# Shaping a minibinder for a bacterial acyltransferase domain

A tyrosine on a target loop lay between both helices and the leading loop of the starting design, a 77-residue minibinder. The target was a bacterial phospholipid/glycerol acyltransferase domain-containing protein. Every structure and outcome here reflects a computed view of the interface, with nothing measured at the bench.

Target sequence: MKWNHKTYPLTIAEKDVYKTSRKPGIISQFFPNLSFYINLLWVVLYSNLKTKFKLYNRYNWTASSIALFKALERVGVKFEITGMDNFSKLDGSVVFVGNHMSTLETVIMPTIIQPVKSVVYVIKKQLADYPLFGPVGKARHPIMVGRENPREDLKLVIEDGSSRLQEGRSIIIFPQKTRSEVLEVSTFNSLGIKLAKKNNAYVVPVAIMSNAWTIGKKIKELGKLDTTKIVRFAFGKPMKVENSGTEEHQKVINFIKEKFTEWNCSDLIKE

Starting binder: DDDDDFDLDDEESKPRFRRQLRNLARAVERFARSLGGSPEERRRALRELLRAAIKVLRQIMRVLDNMGELDGLGRLQ

Predicted starting complex, target first:
Amino acid sequence: MKWNHKTYPLTIAEKDVYKTSRKPGIISQFFPNLSFYINLLWVVLYSNLKTKFKLYNRYNWTASSIALFKALERVGVKFEITGMDNFSKLDGSVVFVGNHMSTLETVIMPTIIQPVKSVVYVIKKQLADYPLFGPVGKARHPIMVGRENPREDLKLVIEDGSSRLQEGRSIIIFPQKTRSEVLEVSTFNSLGIKLAKKNNAYVVPVAIMSNAWTIGKKIKELGKLDTTKIVRFAFGKPMKVENSGTEEHQKVINFIKEKFTEWNCSDLIKE
Amino acid sequence: DDDDDFDLDDEESKPRFRRQLRNLARAVERFARSLGGSPEERRRALRELLRAAIKVLRQIMRVLDNMGELDGLGRLQ
Repeated sequence: MKWNHKTYPLTIAEKDVYKTSRKPGIISQFFPNLSFYINLLWVVLYSNLKTKFKLYNRYNWTASSIALFKALERVGVKFEITGMDNFSKLDGSVVFVGNHMSTLETVIMPTIIQPVKSVVYVIKKQLADYPLFGPVGKARHPIMVGRENPREDLKLVIEDGSSRLQEGRSIIIFPQKTRSEVLEVSTFNSLGIKLAKKNNAYVVPVAIMSNAWTIGKKIKELGKLDTTKIVRFAFGKPMKVENSGTEEHQKVINFIKEKFTEWNCSDLIKE
Repeated sequence: DDDDDFDLDDEESKPRFRRQLRNLARAVERFARSLGGSPEERRRALRELLRAAIKVLRQIMRVLDNMGELDGLGRLQ
């Protein structure tokens, strides 16, 4: 099966810039949280049903991501995505290195990238047998790492990541322990830089502003969607890692800080 | 507050989620049966359906929030 933009319901990376022009649904505007979470529950359950009949694959993973992207736009969330020519017109495997602010990018980046460039995540291997998520996770052929042995996990990421890059696939790396609304650049690790260096792969920096999906006040996991905030992704110029990779690591950090400043979000930067 | 430290390695989370999924399925079935019943029966069945759906949604979000968190790798600088 061939993966290209003609086989997907949406391919936004056909152009360098995407800005939401779709009007939100009238009823969805009054009940955005309810509308969105009902759709999310449906997408997850439907995806799992398709795995039961062996119909779920990387195409359907991306279609599920697209369904969630459209659900967000339907309730009034607006996107501004820039710099997509930096990976869509690039020949070769990419290690995308970007900040991690919320679950939003986790569910949406397949919509942006997979239709034009095959991509995988690094995920916990415990997901492989988790109810509802296990079959969906395996069908994506992600890099699966263990639990609490950091040296073994590093080895697995480097080995399996190298294998995926050699297959012509790209990899998304968030160089943070966990997602954070604050950009704390001193805590960024260099895993993605090291992986790209080892494989002579490109590094593409990604700046992400996704705080439209908030943490819930009453139910932490079910935060409201703040439709007054624009969701932003910016893809930086591809680079090859030279020497130690220290310069490229700093260039990724600088790119993300520049975008936060351009977005008038420099108050979220913590050195 | 009690659920702030969700961990995919928690052996109790999988059987708990399976029970939540079964409870949701039963709540859907009971609600469907209540459509031919009294308004009180429908309201009661709807409340239980919503409670079951919320529990499943909370767990879905916990998994999505934590599936890529690799604490040991975060210290590889």

Each step made swaps in the parent sequence, meaning the best binder so far, and was judged against it.

## 1. Asp4Tyr + Ser13Ala

For Asp4Tyr + Ser13Ala, the predicted binding verdict was neutral. In the binder's leading loop, position 4 traded a salt bridge to target Lys220 for packing against Lys220 and Glu221. In helix 1, alanine still touched target Tyr130 but lacked serine's hydrogen bond. New packing may have offset the lost polar contacts, and neither swap was kept.

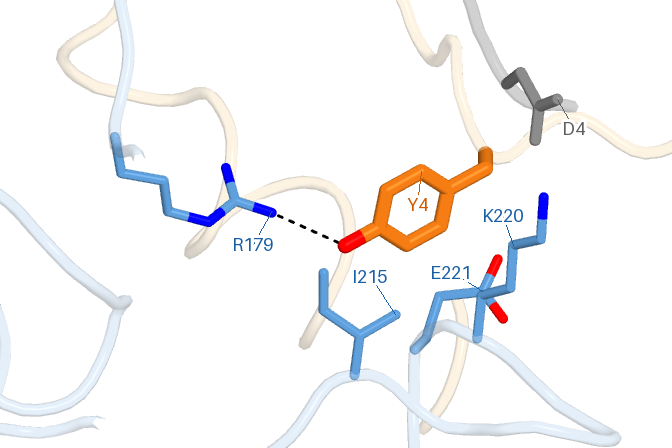
Asp4Tyr near target Lys220 and Glu221, with the old side chain gray, the new one orange and target residues blue. Here and below, any dashes link polar atoms that lie close in one sampled model; the description keeps to bonds found in a majority of the models.

## 2. Phe6Lys + Met61Asn

Modelling Phe6Lys + Met61Asn gave impaired binding, so the parent sequence stood. Binder Met61, in helix 2, had rested against target Tyr37, Leu40, Trp213 and Glu221, whereas asparagine reached only Ile215. Binder Phe6 had merely grazed the target, and lysine found no steady partner. The likelier cause was therefore a short, polar side chain at 61 facing a largely hydrophobic patch.

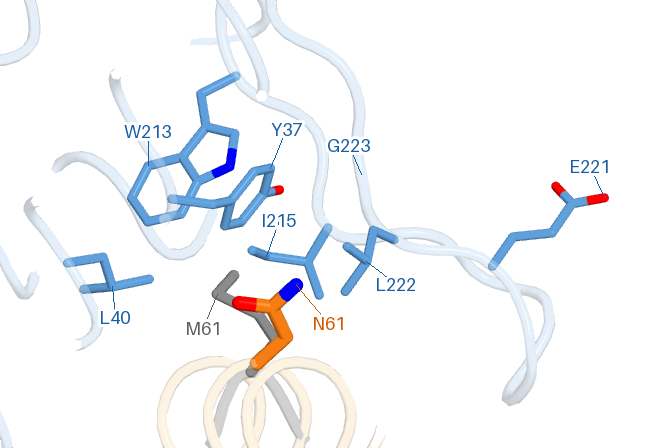
Met61Asn among target Tyr37, Leu40, Trp213 and Ile215.

## 3. Glu69Gln + Gly74Ser

Carrying Glu69Gln + Gly74Ser, the binder was essentially unchanged in predicted binding. In its trailing loop, Gln69 preserved the hydrogen bond to target Thr178 but, being uncharged, lost the salt bridge to Arg179. Binder Ser74 added contact with target Lys177. The bridge seemed dispensable, and the pair was set aside.

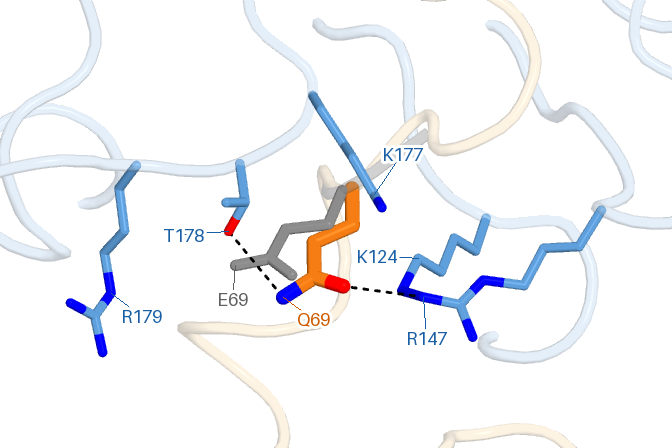
Glu69Gln beside target Thr178 and Arg179.

## 4. Asp4Arg + Asp9Glu

The computed verdict on Asp4Arg + Asp9Glu was neutral, and neither was retained. Reversing the charge at binder position 4 removed its salt bridge to target Lys220. Binder Glu9 lay against target Gln126 and Arg147 without aspartate's hydrogen bond and salt bridge. These polar links in the leading loop apparently contributed little.

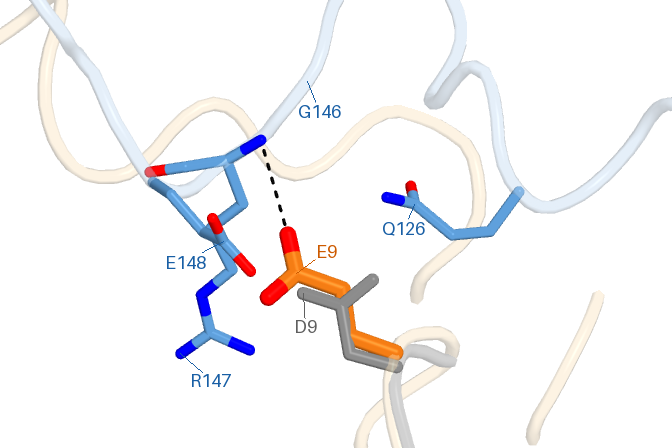
Asp9Glu near target Gln126 and Arg147.

## 5. Asp65Asn + Glu69Asn

The prediction for Asp65Asn + Glu69Asn was roughly unaltered binding, leaving the parent sequence in place. Both binder positions gave up salt bridges to target Arg179. Asn65 retained hydrogen bonds to target Thr103 and Arg179, while the binder's shortened Asn69 only brushed the surface. Pairing a negative charge with that arginine looked optional.

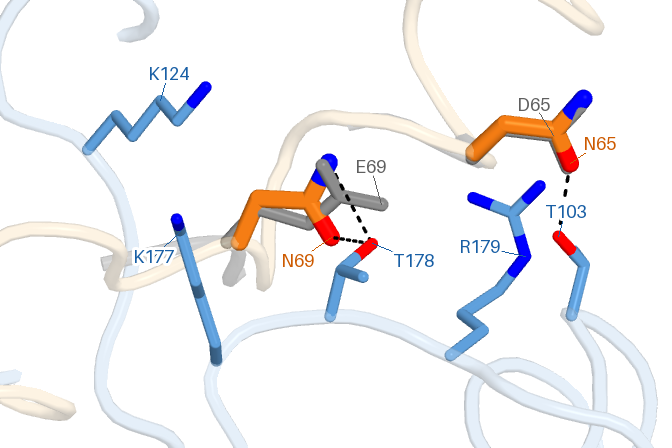
Asp65Asn + Glu69Asn with target Thr103, Thr178 and Arg179.

## 6. Arg58His + Gly68Phe

With Arg58His + Gly68Phe, the binder improved in predicted binding and became the parent sequence. At the end of helix 2, Gly68 had scarcely reached the target, but phenylalanine settled against target Thr106, Tyr121, Ile123 and Phe174. Binder His58 kept arginine's neighbours, with a hydrogen bond replacing the salt bridge to target Glu221. Filling a mostly hydrophobic pocket with a ring probably drove the gain, although the swaps were not separated.

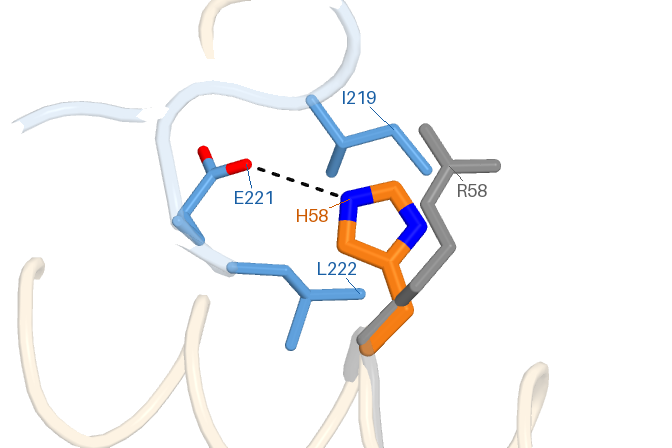
Arg58His against target Ile219, Glu221 and Leu222.

## 7. Phe17Leu + Asp65Asn

Phe17Leu + Asp65Asn drew a neutral binding prediction and was not carried forward. In helix 1, the smaller Leu17 stayed against target Tyr130 and Pro131 but lost Leu132. Binder Asn65 surrendered the salt bridge to target Arg179, gained a hydrogen bond to Thr103 and removed a negative charge near Glu221. These effects may have cancelled.

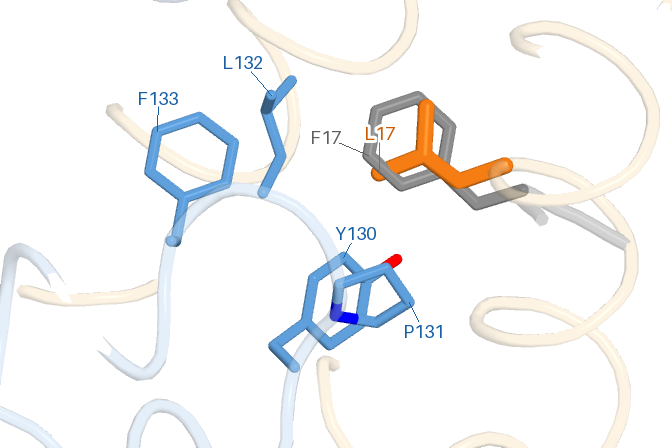
Phe17Leu beside target Tyr130, Pro131 and Leu132.

## 8. Leu64Gln + Glu69Asn

Modelling Leu64Gln + Glu69Asn gave improved binding, and both swaps entered the parent sequence. In helix 2, Leu64 had touched target Thr103 and Phe133. Glutamine instead met Thr103 and Val107 and hydrogen-bonded to Thr106. Binder Asn69 made a hydrogen bond to target Thr178 that Glu69 had by then lost. Neutral amides plausibly suited these threonines, and either swap could have supplied the gain.

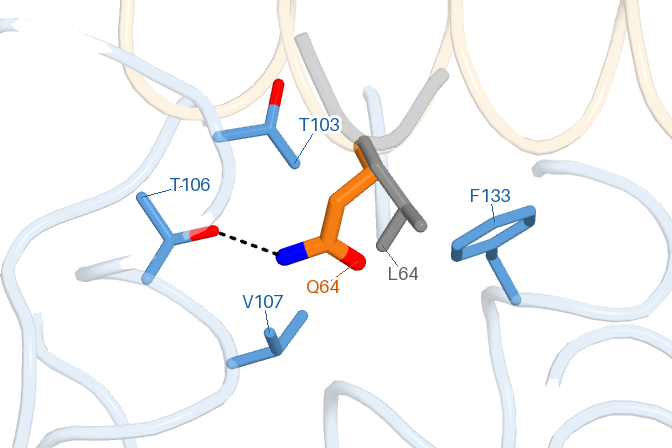
Leu64Gln among target Thr103, Thr106, Val107 and Phe133.

## 9. Asp9Glu + Asn69His

Carrying Asp9Glu + Asn69His, the binder was expected to bind about as well as the parent sequence, which stayed. Glu9 exchanged a hydrogen bond to target Gln126 for a salt bridge to Arg147. Binder His69 remained against target Thr178 without hydrogen-bonding to it. Both loop positions appeared tolerant of modest polar changes.

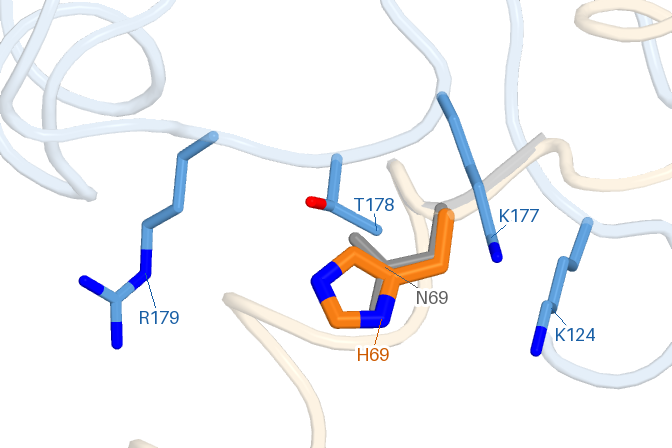
Asn69His near target Lys177, Thr178 and Arg179.

## 10. Phe6His + Gln64Lys

For Phe6His + Gln64Lys, the predicted verdict was unfavorable, and the pair was dropped. Binder Lys64 touched only target Phe133, abandoning Thr103, Val107 and the hydrogen bond to Thr106. Binder His6 lost the contact that phenylalanine had by now formed with target Tyr130. A charge at 64 probably fitted poorly among uncharged neighbours, though position 6 may have shared the cost.

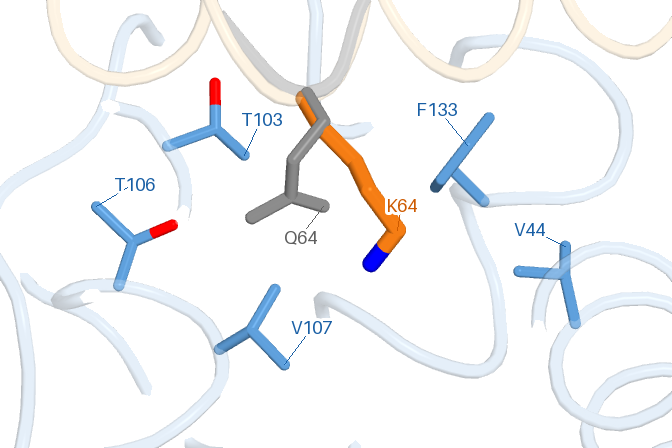
Gln64Lys with target Thr103, Thr106, Val107 and Phe133.

## 11. Val63Tyr + Phe68Met

The prediction for Val63Tyr + Phe68Met was severely impaired binding, so neither was kept. In helix 2, Tyr63 retained target Tyr130 and Phe133 and added Leu127, while binder Met68 touched the same pocket residues as phenylalanine. Those contacts did not explain so large a drop, although salt bridges to target Lys124 and Asp129 disappeared elsewhere. Tyrosine may have crowded its site, or flexible methionine may have filled the pocket less well than a ring.

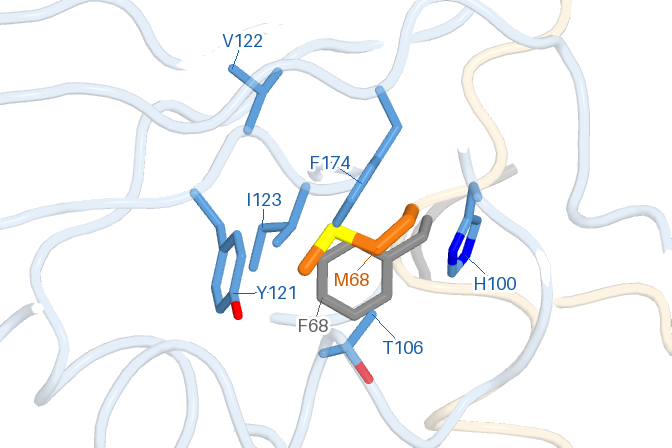
Phe68Met among target Thr106, Tyr121, Ile123 and Phe174.

## 12. Asn69Trp + Leu70Glu

With Asn69Trp + Leu70Glu, the binder weakened in predicted binding, and the parent sequence stood. Binder Leu70 had lain along target Val122, Ile123 and Lys124, with a backbone hydrogen bond to Lys177. Glutamate gave these up to bond with target His100. Binder Trp69 left target Thr178 for a surface including Val122, Val145 and Leu191. The trailing loop seemed to have rearranged, with tryptophan's new contacts failing to repay the disruption.

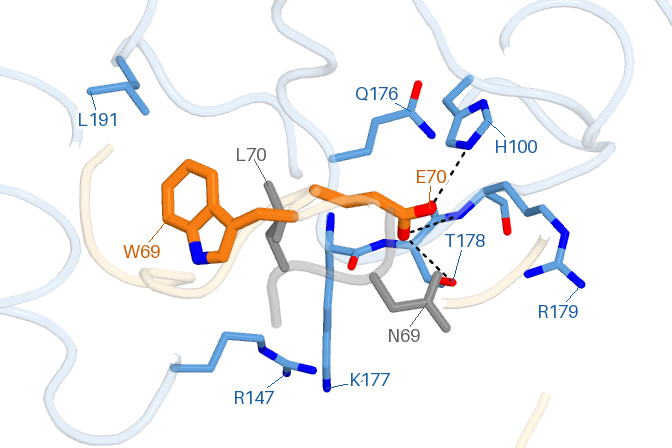
Asn69Trp + Leu70Glu near target His100, Thr178 and Leu191, with the old binder laid onto the new pose.

## 13. Asp3Phe + His58Arg

The computed verdict on Asp3Phe + His58Arg was favorable, making this the parent sequence. Binder Asp3 had lacked a steady partner, whereas phenylalanine lay against target Arg179, Ile215, Lys220 and Glu221. Long charged side chains have hydrocarbon stretches that can support a ring. The restored binder Arg58 regained target Leu222 and the salt bridge to Glu221, which binder Arg62 also bridged again. The ring, the charge pairing or both could have helped.

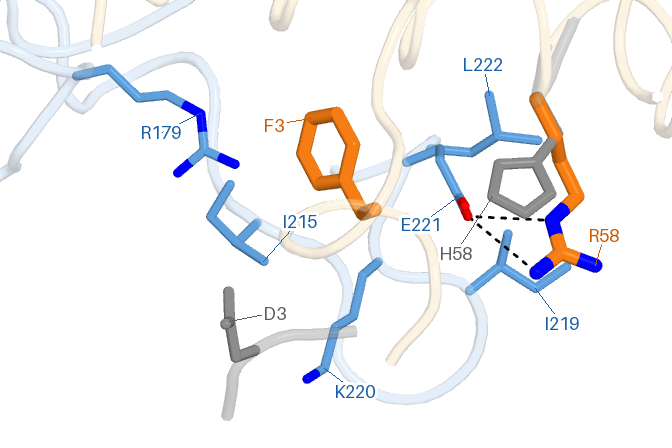
Asp3Phe + His58Arg with target Arg179, Ile215, Lys220, Glu221 and Leu222.

## 14. Asp9Gly + Gly74Ser

Modelling Asp9Gly + Gly74Ser left binding about the same, and neither was adopted. Without a side chain, binder position 9 lost its hydrogen bond to target Gln126, while binder Ser74 again met target Lys177. As in earlier steps, neither loop position seemed decisive.

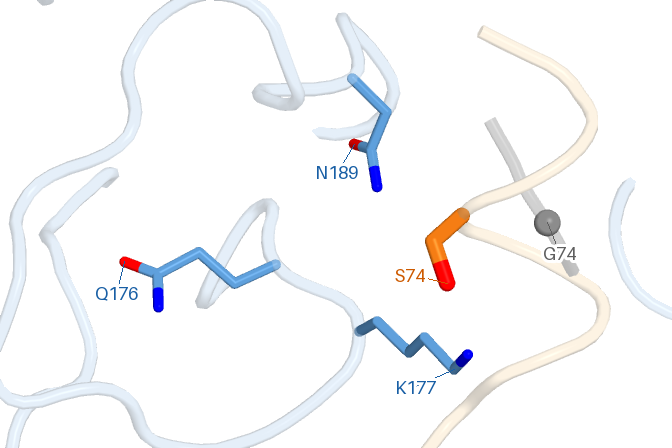
Gly74Ser beside target Gln176, Lys177 and Asn189.

## 15. Phe3Asp + Phe68Leu

Carrying Phe3Asp + Phe68Leu, the binder was greatly impaired in predicted binding, and the swaps were discarded. Asp3 forfeited the ring's contacts and put a negative charge near target Glu221. Binder Leu68 still touched target Thr106, Tyr121, Ile123 and Phe174. As with methionine, reaching the same neighbours may not have reproduced the fit of a flat ring, but the loss could not be divided between the swaps.

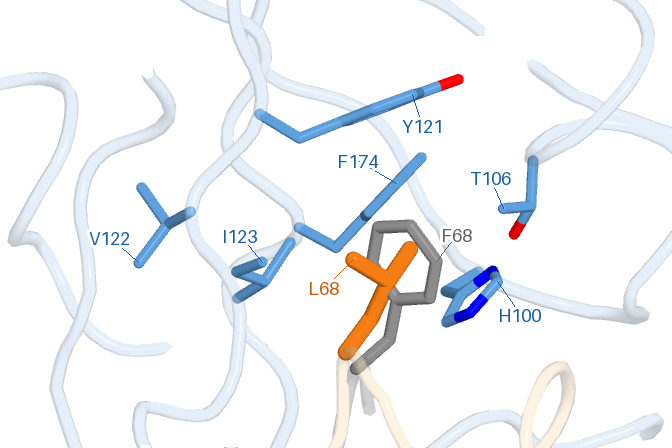
Phe68Leu among target Thr106, Tyr121, Ile123 and Phe174.

## The resulting design

The best design came from step 13 and differed from the start by Asp3Phe + Leu64Gln + Gly68Phe + Glu69Asn. Its predicted binding was far better than the start's, and its interface was modelled with confidence.

Final binder: DDFDDFDLDDEESKPRFRRQLRNLARAVERFARSLGGSPEERRRALRELLRAAIKVLRQIMRVQDNMFNLDGLGRLQ

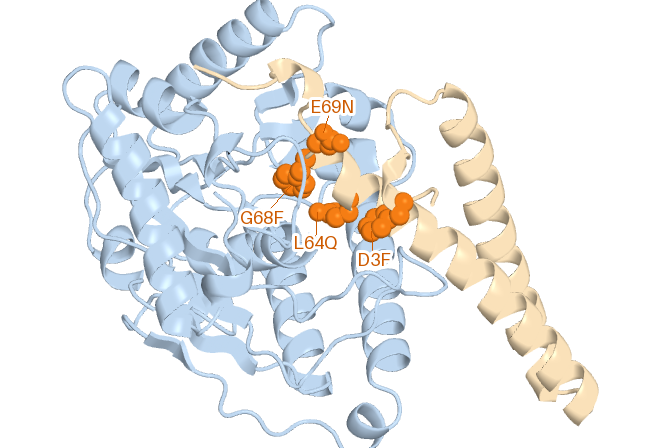
The whole final complex, with the target pale blue, the binder pale orange and side chains that differ from the start as orange spheres.

## What this target wants from a binder

The predictions favored an interface built around binder helix 2. They preferred phenylalanine at 68 for the pocket by target Tyr121 and Phe174, a neutral hydrogen-bonding glutamine at 64 for target Thr106, and hydrophobic methionine at 61 beside target Trp213. The best design also paired Arg58 with target Glu221, laid Phe3 near target Ile215 and kept Leu70 along the target strand around Ile123. Binder Phe17, Ile60 and Val63 covered the target stretch from Tyr130 to Phe133. Because swaps came in pairs, each single-position preference remained an inference.

The predictions disfavored designs with a short polar residue at binder position 61, a positive charge at 64, or tryptophan at 69 alongside glutamate at 70. The steepest losses came in pairs that replaced the ring at 68 with a nonaromatic side chain, accompanied by Tyr63 or Asp3. Swaps tried at 4, 9, 65 and 74 made little predicted difference, suggesting that well-fitted packing and suitably placed hydrogen bonds mattered more than the salt bridges those swaps disturbed.